Student: The target is elongation factor Ts from the Patescibacteria group, possibly just one domain of it.

Its sequence is: MATIDQIKELREATGISISECKKALEEAEGNSEKARELLKKWGKEVAEKKQAREVGEGVVASYLHSTGKLGALVDVRCETDFVARSPEFKVLCHELALQVASMNPQNTEEFLSQPYVKDPSYQVRDLVNTYIARLGENIVVKQFSRLEI

The starting minibinder, of 67 residues, is: GENMERALDLAMDFGDYLKGKETPAQRKEYDAIVSETKRLLAVEDSEAIFQEFMDKLWDLAEAVDNN

Modelled complex:
């Protein structure tokens, strides 16, 4: 049985929609850890089906730390302008920029393999996969840059 | 500002979650919460205003789940 407190905690930890968090918790019979694993599994399955699809749209997202001494830019691609403009895609892109700033990955493969800073039980690729599943389009992290003084 | 964008994002997620489950009175309450928060954040992009907004939406979601 999924409680509002469990759904809230899961959404805060993962960034996944309320509806999907509730669905995962219901299938996990109220077990939050199993629900997290289900969300990862579902995202991976959908992402695998979409990984060959070409991405012609996207955004460059930025993060600038309040000190002004640390920033990152991330080139994130998706299939359509509709998704590129969506609030959900913008949330993902902001989280990716924050991750680059926080964890200083050296290349895309390293980046995707990093523990996600807000929930280290997820890798960055798992976060991307959940958004691929949610938005129904392939999403690719193309490149990124980081500056620190 | 940043809190306005966070609020709009949260409103969309809650709007989708409530859809088809809420009473007309609860939908009116949702609309009022979103409208007032947008007004307040347009004047002052306050973290405190955003946190109160989030609390109200979770309370409403709980009420809707108990229908």
């Amino acid at each position: 049985m999924a409680t509002i407190d469990q759904i809230k905690e899961l959404r805060e930890a993962t960034g996944i929609s309320i509806s999907e968090c509730k669905k995962a918790l219901e299938e996990a019979e109220g077990n939050s850890e199993k629900a997290r694993e289900l969300l990862k599994k579902w995202g991976k399955e959908v992402a695998e089906k979409k990984q060959a699809r070409e991405v012609g749209e996207g955004v460059v997202a930025s993060y600038l730390h309040s000190t002004g001494k640390l920033g990152a830019l991330v080139d994130v691609r998706c299939e359509t302008d509709f998704v590129a403009r969506s609030p959900e895609f913008k949330v993902l892109c902001h989280e990716l920029a924050l991750q680059v700033a926080s964890m200083n990955p050296q290349n895309t493969e390293e980046f995707l393999s990093q523990p996600y800073v807000k929930d280290p039980s997820y890798q960055v690729r798992d976060l991307v996969n959940t958004y691929i599943a949610r938005l129904g389009e392939n999403i690719v992290v193309k490149q990124f840059s980081r500056l620190e003084i | 500002g940043e809190n306005m964008e966070r609020a709009l994002d949260l409103a969309m997620d809650f709007g989708d979650y409530l859809k088809g489950k809420e009473t007309p009175a609860q939908r009116k309450e949702y609309d009022a919460i979103v409208s007032e928060t947008k007004r307040l954040l347009a004047v002052e992009d306050s973290e405190a205003i955003f946190q109160e907004f989030m609390d109200k939406l979770w309370d409403l979601a709980e009420a809707v789940d108990n229908n």

What is the site like?

Tutor: It is mostly helical. The target offers nonpolar residues such as I4, I7, I18 and P87 among charged ones, including K8, R11, K22, E95 and R134. All the structures and binding outcomes we discuss are computed, and none has been measured. Each trial mutates the best binder so far, the baseline, and is compared with it.

Student: What does D13F do, in the binder's first helix?

Tutor: It is predicted to bind more weakly than the start, which remains the baseline. A small acid becomes a large aromatic group, but neither design has a reliable placement on the target, so contacts cannot explain the result.

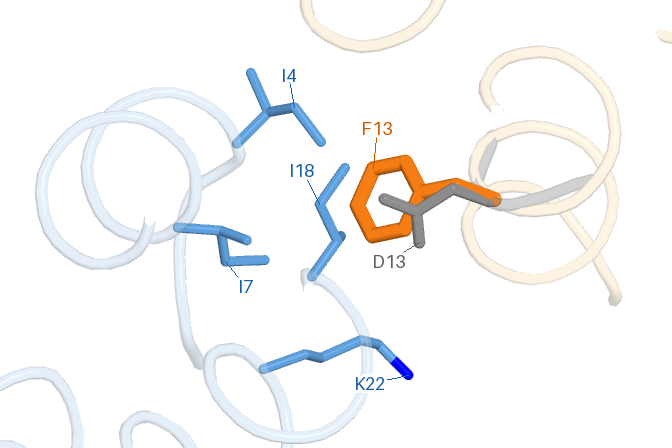
D13F, with the old binder laid onto the new pose, the old side chain gray, the new one orange, and target I4, I7, I18 and K22 blue. The close-ups each come from a single predicted structure, whose polar contacts are dashed; the discussion ignores those that don't recur across predictions.

Student: And W58D with D65K, in the third helix?

Tutor: Weaker binding is predicted again, so we keep the start. One mutation trades a large ring for an acid and the other reverses a charge. With the placement still uncertain, neither can be singled out.

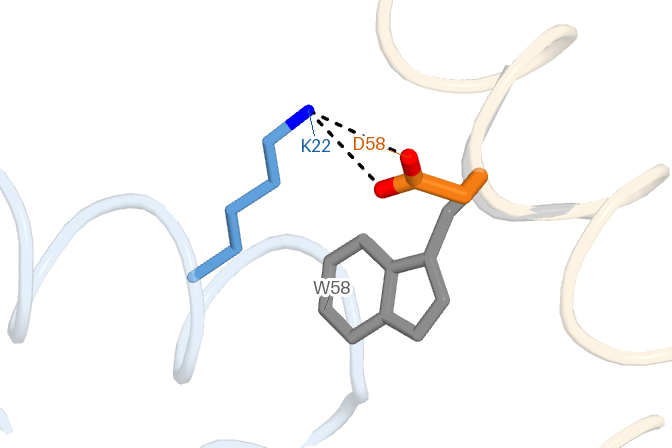
W58D near target K22, with the old binder laid onto the new pose.

Student: What about E2Y, at the beginning of the first helix?

Tutor: This variant is predicted to bind much more tightly and becomes the baseline. The binder now has a credible pose, with its Y2 resting against target H94 and hydrogen bonding to target E95. Tyrosine offers both a ring and a hydroxyl, whereas glutamate might have been repelled by that target acid.

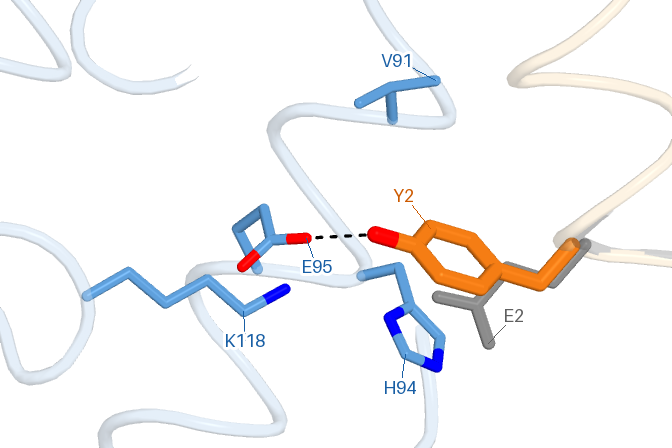
E2Y among target V91, H94, E95 and K118, with the old binder laid onto the new pose.

Student: How does L8E fare together with W58Y?

Tutor: The pair is predicted to bind more tightly, and both are carried forward. Binder E8 touches target P87, as leucine does. Binder W58 reaches target I4, I7, K8, R11 and I18, while the smaller tyrosine keeps only I4 and K8. Elsewhere, binder Y2 gains a hydrogen bond to target K118, binder R6 a salt bridge to target E12, and binder L10 contact with target R11. These may outweigh the lost packing, but neither mutation can take the credit alone.

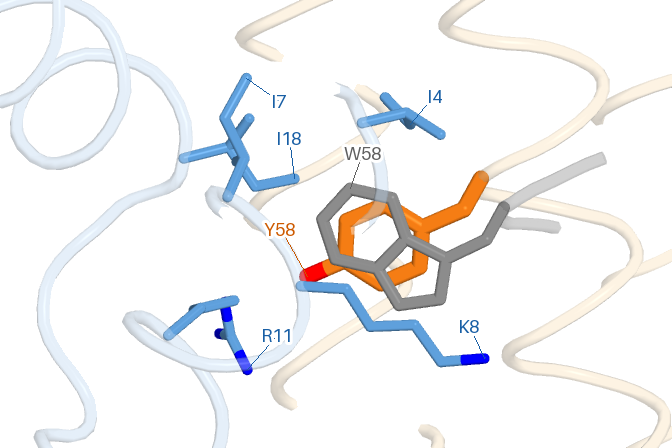
W58Y beside target I4, I7, K8, R11 and I18.

Student: What happens with D9Y, Y58Q and D65E?

Tutor: The design is predicted to bind much more weakly and is set aside. It has no dependable pose. In the baseline, binder D9 forms salt bridges with target R11 and R134, binder Y58 lies against target I4 and K8, and binder D65 pairs with target K22. Removing the acid between the arginines is one plausible cause.

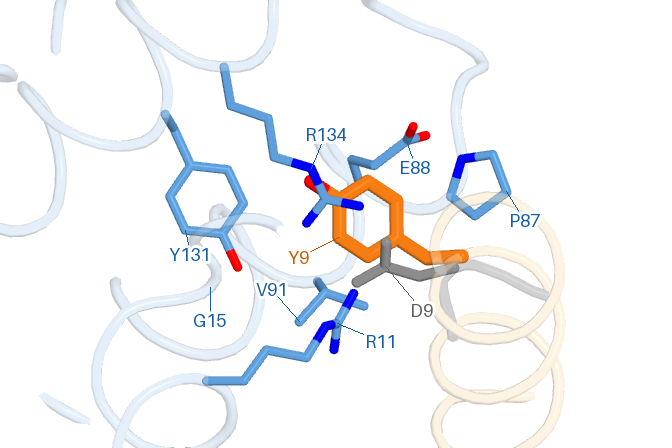
D9Y laid onto the earlier design's pose, near target R11, P87, E88 and R134.

Student: And E5A, Y58W and E62R together?

Tutor: Predicted binding is about the same, so the baseline stands. Binder W58 regains its broad packing, while binder A5 touches target K90 without glutamate's salt bridge. Binder R62 keeps contact with target I4 and pairs with target D5, but brings positive charge near target K8. The bridge from binder R6 to target E12 also goes, along with some first-helix packing. Gains and losses may cancel.

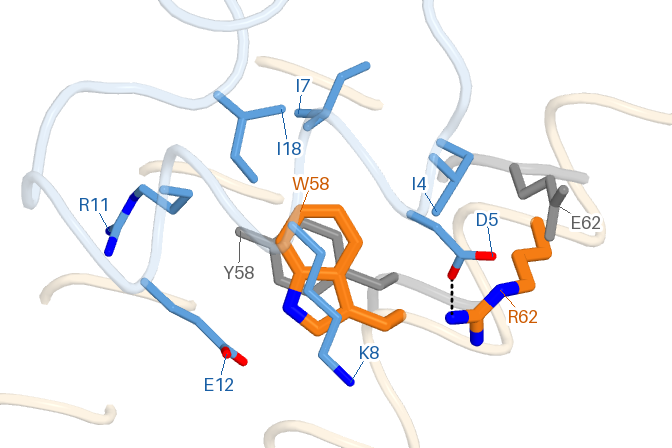
Y58W and E62R with target I4, D5, I7, K8, R11 and I18.

Student: What comes of Y2L, D9Y and L10D?

Tutor: This trial is predicted to bind more weakly and is not kept. Binder L2 still meets target H94 but cannot make tyrosine's hydrogen bonds. Binder Y9 exchanges aspartate's salt bridges for hydrogen bonds to target R134 and the backbone of target G15. Binder D10 forms a salt bridge with target R11 in place of leucine's packing, and the pose shifts. The new contacts apparently fail to repay the losses.

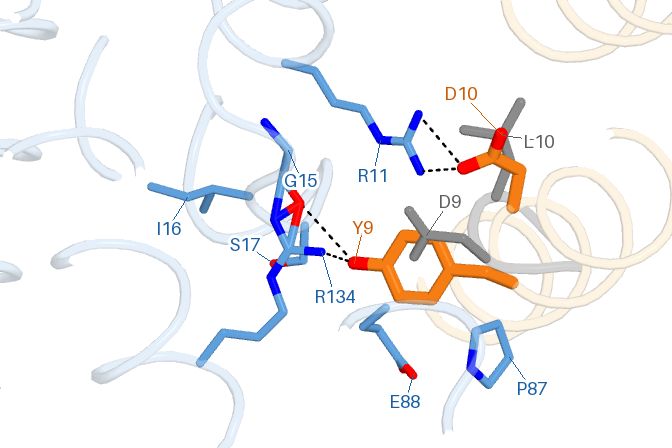
D9Y and L10D near target R11, G15, E88 and R134.

Student: How about Y2T with L10Y?

Tutor: Much weaker binding is predicted, so neither is adopted. Binder T2 makes no lasting contact, giving up target H94, E95 and K118. Binder Y10 stays against target R11 and hydrogen bonds to target E12, which loses its bridge to binder R6. Threonine is probably too short to do tyrosine's job, though L10Y may contribute.

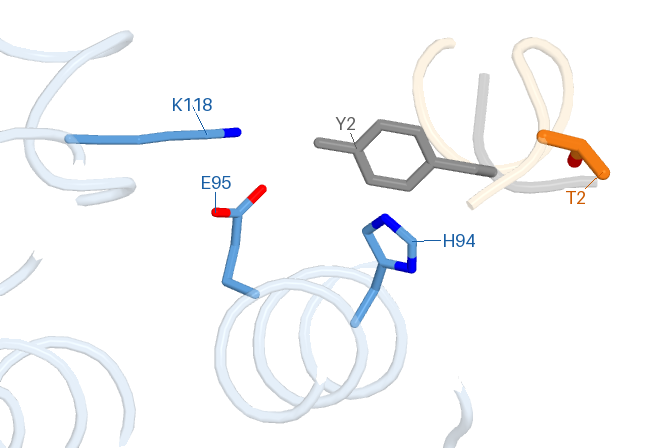
Y2T with target H94, E95 and K118.

Student: What do F14A, M54S and Y58W do?

Tutor: Together they are predicted to bind more tightly, giving a new baseline. Binder F14 lies against target I18, and binder M54 against target K8 and E12, whereas their small replacements only graze those residues. Binder W58 again spreads over target I4, I7, K8, R11 and I18. Binder D13 gains a salt bridge to target R134, while binder R6 loses its own to target E12. Smaller neighbours may let the tryptophan and aspartate settle better, but the trial does not separate the mutations.

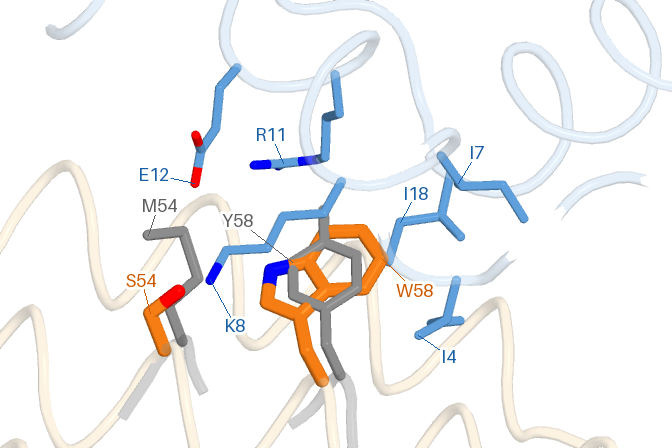
Y58W and M54S beside target I4, I7, K8, R11, E12 and I18.

Student: What does D13I do on its own?

Tutor: It is predicted to bind much more weakly, and the aspartate stays. Binder D13 forms salt bridges with target R11 and R134, nestles against target S17 and I18, and hydrogen bonds to the backbone of the latter. Isoleucine can make none of those polar interactions, which probably explains why the variant has no trustworthy pose.

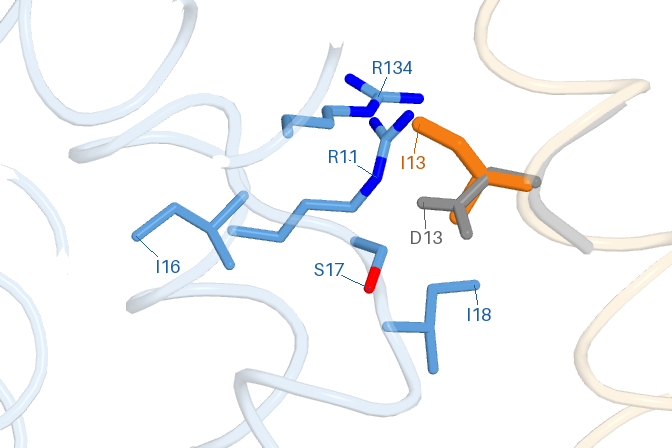
D13I laid onto the earlier design's pose, near target R11, S17, I18 and R134.

Student: And the polar alternative, D13Q?

Tutor: That too is predicted to bind much more weakly and is dropped. Its placement is again uncertain. Glutamine can hydrogen bond, but it is neutral and longer than aspartate. Polarity alone seems insufficient between the target's arginines and backbone.

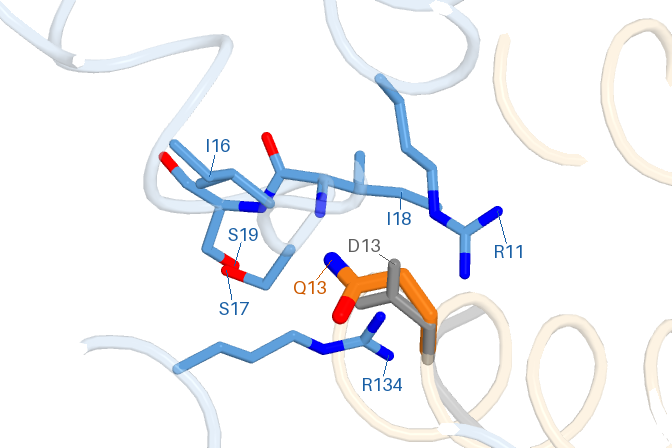
D13Q laid onto the earlier design's pose, near target R11, S17, I18 and R134.

Student: What follows from Y2H, Y17F and W58D?

Tutor: The prediction is much weaker binding, so the baseline holds. The binder takes a different pose. Its residue 2 moves from target H94 to R53, its residue 17 leaves target I18, S19 and K22 for F82, and its D58 pairs with target R85, close to the like charge of target D81. An acid probably suits tryptophan's largely nonpolar patch poorly, and both tyrosine hydroxyls are lost as well.

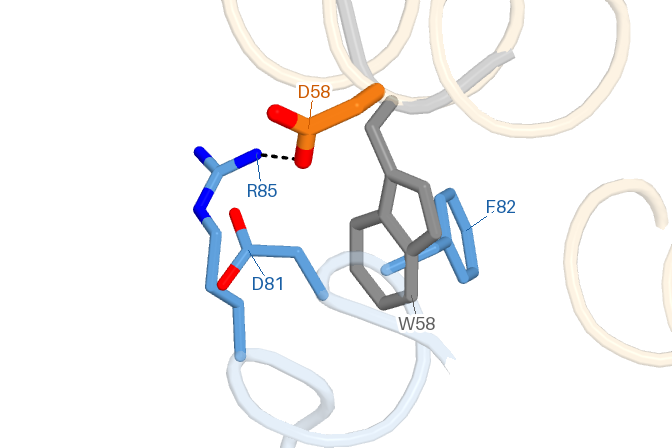
W58D near target D81, F82 and R85, with the old binder laid onto the new pose.

Student: What about E5A alone?

Tutor: Predicted binding is essentially unchanged, and the baseline keeps its glutamate. Alanine loses the salt bridge to target K90 but still touches that residue, and binder M12 picks up contact with target P87. The bridge seems dispensable, perhaps because water competes for both charges.

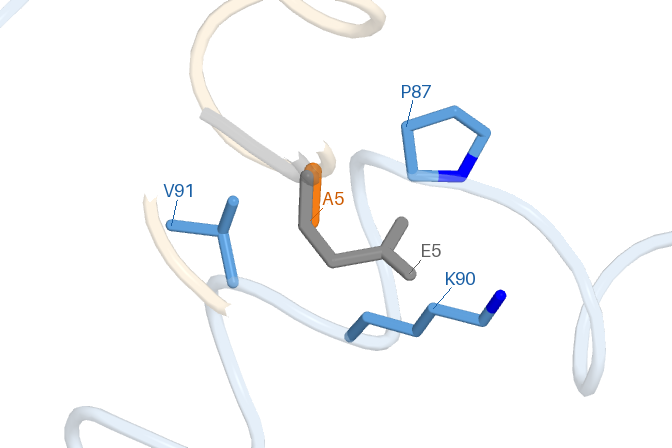
E5A beside target P87, K90 and V91.

Student: How do D9E, L10F and A61G fare?

Tutor: They are predicted to bind much more weakly and are discarded. The contacts do not explain it well. Binder E9 retains the bridges to target R11 and R134, binder F10 keeps target R11 and adds I18, and binder G61 loses only a glancing touch on target I4. Glycine may destabilize the third helix, or the larger side chains may crowd the interface.

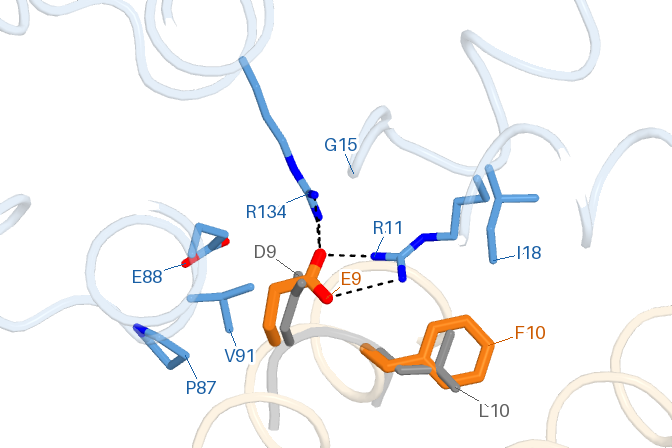
D9E and L10F with target R11, I18, P87, E88 and R134.

Student: And R6K, E8L and A14F?

Tutor: This combination is predicted to bind more weakly, leaving the baseline in place. Binder residue 6 still only brushes target V91, and binder residue 8 still meets target P87. Binder F14 restores packing against target I18, and binder M12 reaches target P87, but binder D13 loses its bridge to target R134. That bridge appears in the trial containing F14A, so bulk here may disturb it, though neither trial isolates the position.

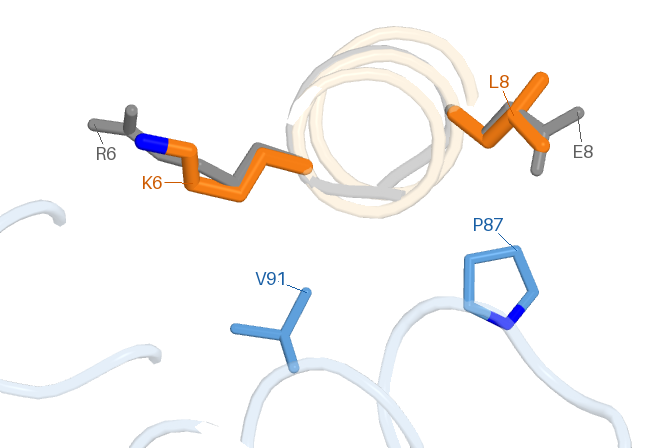
E8L and R6K near target P87 and V91.

Student: What happens with D13E, W58K and E62T?

Tutor: The variant is predicted to bind much more weakly and is not retained. It cannot be placed with confidence. Binder E13 keeps its charge but may be too long for the fit against the backbone of target I18. Binder K58 replaces a broad ring with positive charge where target K8 and R11 would lie, and E62T shortens a side chain that touches target I4. Any of these could matter.

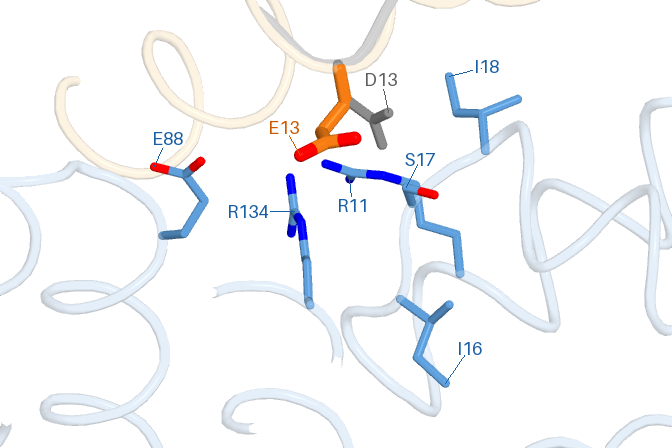
D13E laid onto the earlier design's pose, near target R11, S17, I18 and R134.

Student: Which design is best overall?

Tutor: The one carrying E2Y, L8E, F14A and M54S, with its original W58 restored. It has a confidently modelled interface and is predicted to bind much more tightly than the start.

Its sequence is: GYNMERAEDLAMDAGDYLKGKETPAQRKEYDAIVSETKRLLAVEDSEAIFQEFSDKLWDLAEAVDNN

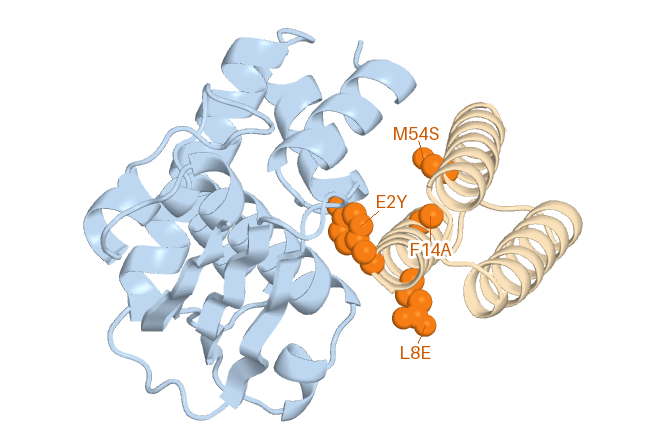
The final complex, with the target pale blue, the binder pale orange and the side chains that differ from the start as orange spheres.

Student: So what does this target want from a binder?

Tutor: The predictions most clearly favor tyrosine at binder position 2, reaching target H94, E95 and K118, and aspartate at binder position 13, joining target R11, R134 and the I18 backbone. Single mutations support both.

Combined mutations and contacts suggest the rest. Binder D9 supplies another acid for the same arginines, and binder L10 and Y17 add packing along the first helix. On the third helix, an aromatic residue at 58 covers the patch around target I4 and K8, while binder D55 and D65 pair with target K8 and K22, respectively. Small residues at binder positions 14 and 54, and glutamate at 8, are favored only as parts of combinations.

The predictions argue against replacing binder D13, shrinking binder Y2, putting tyrosine at binder position 9, or giving up the ring at binder position 58. Extra packing does not appear to pay when it costs the salt bridges to the target's arginines.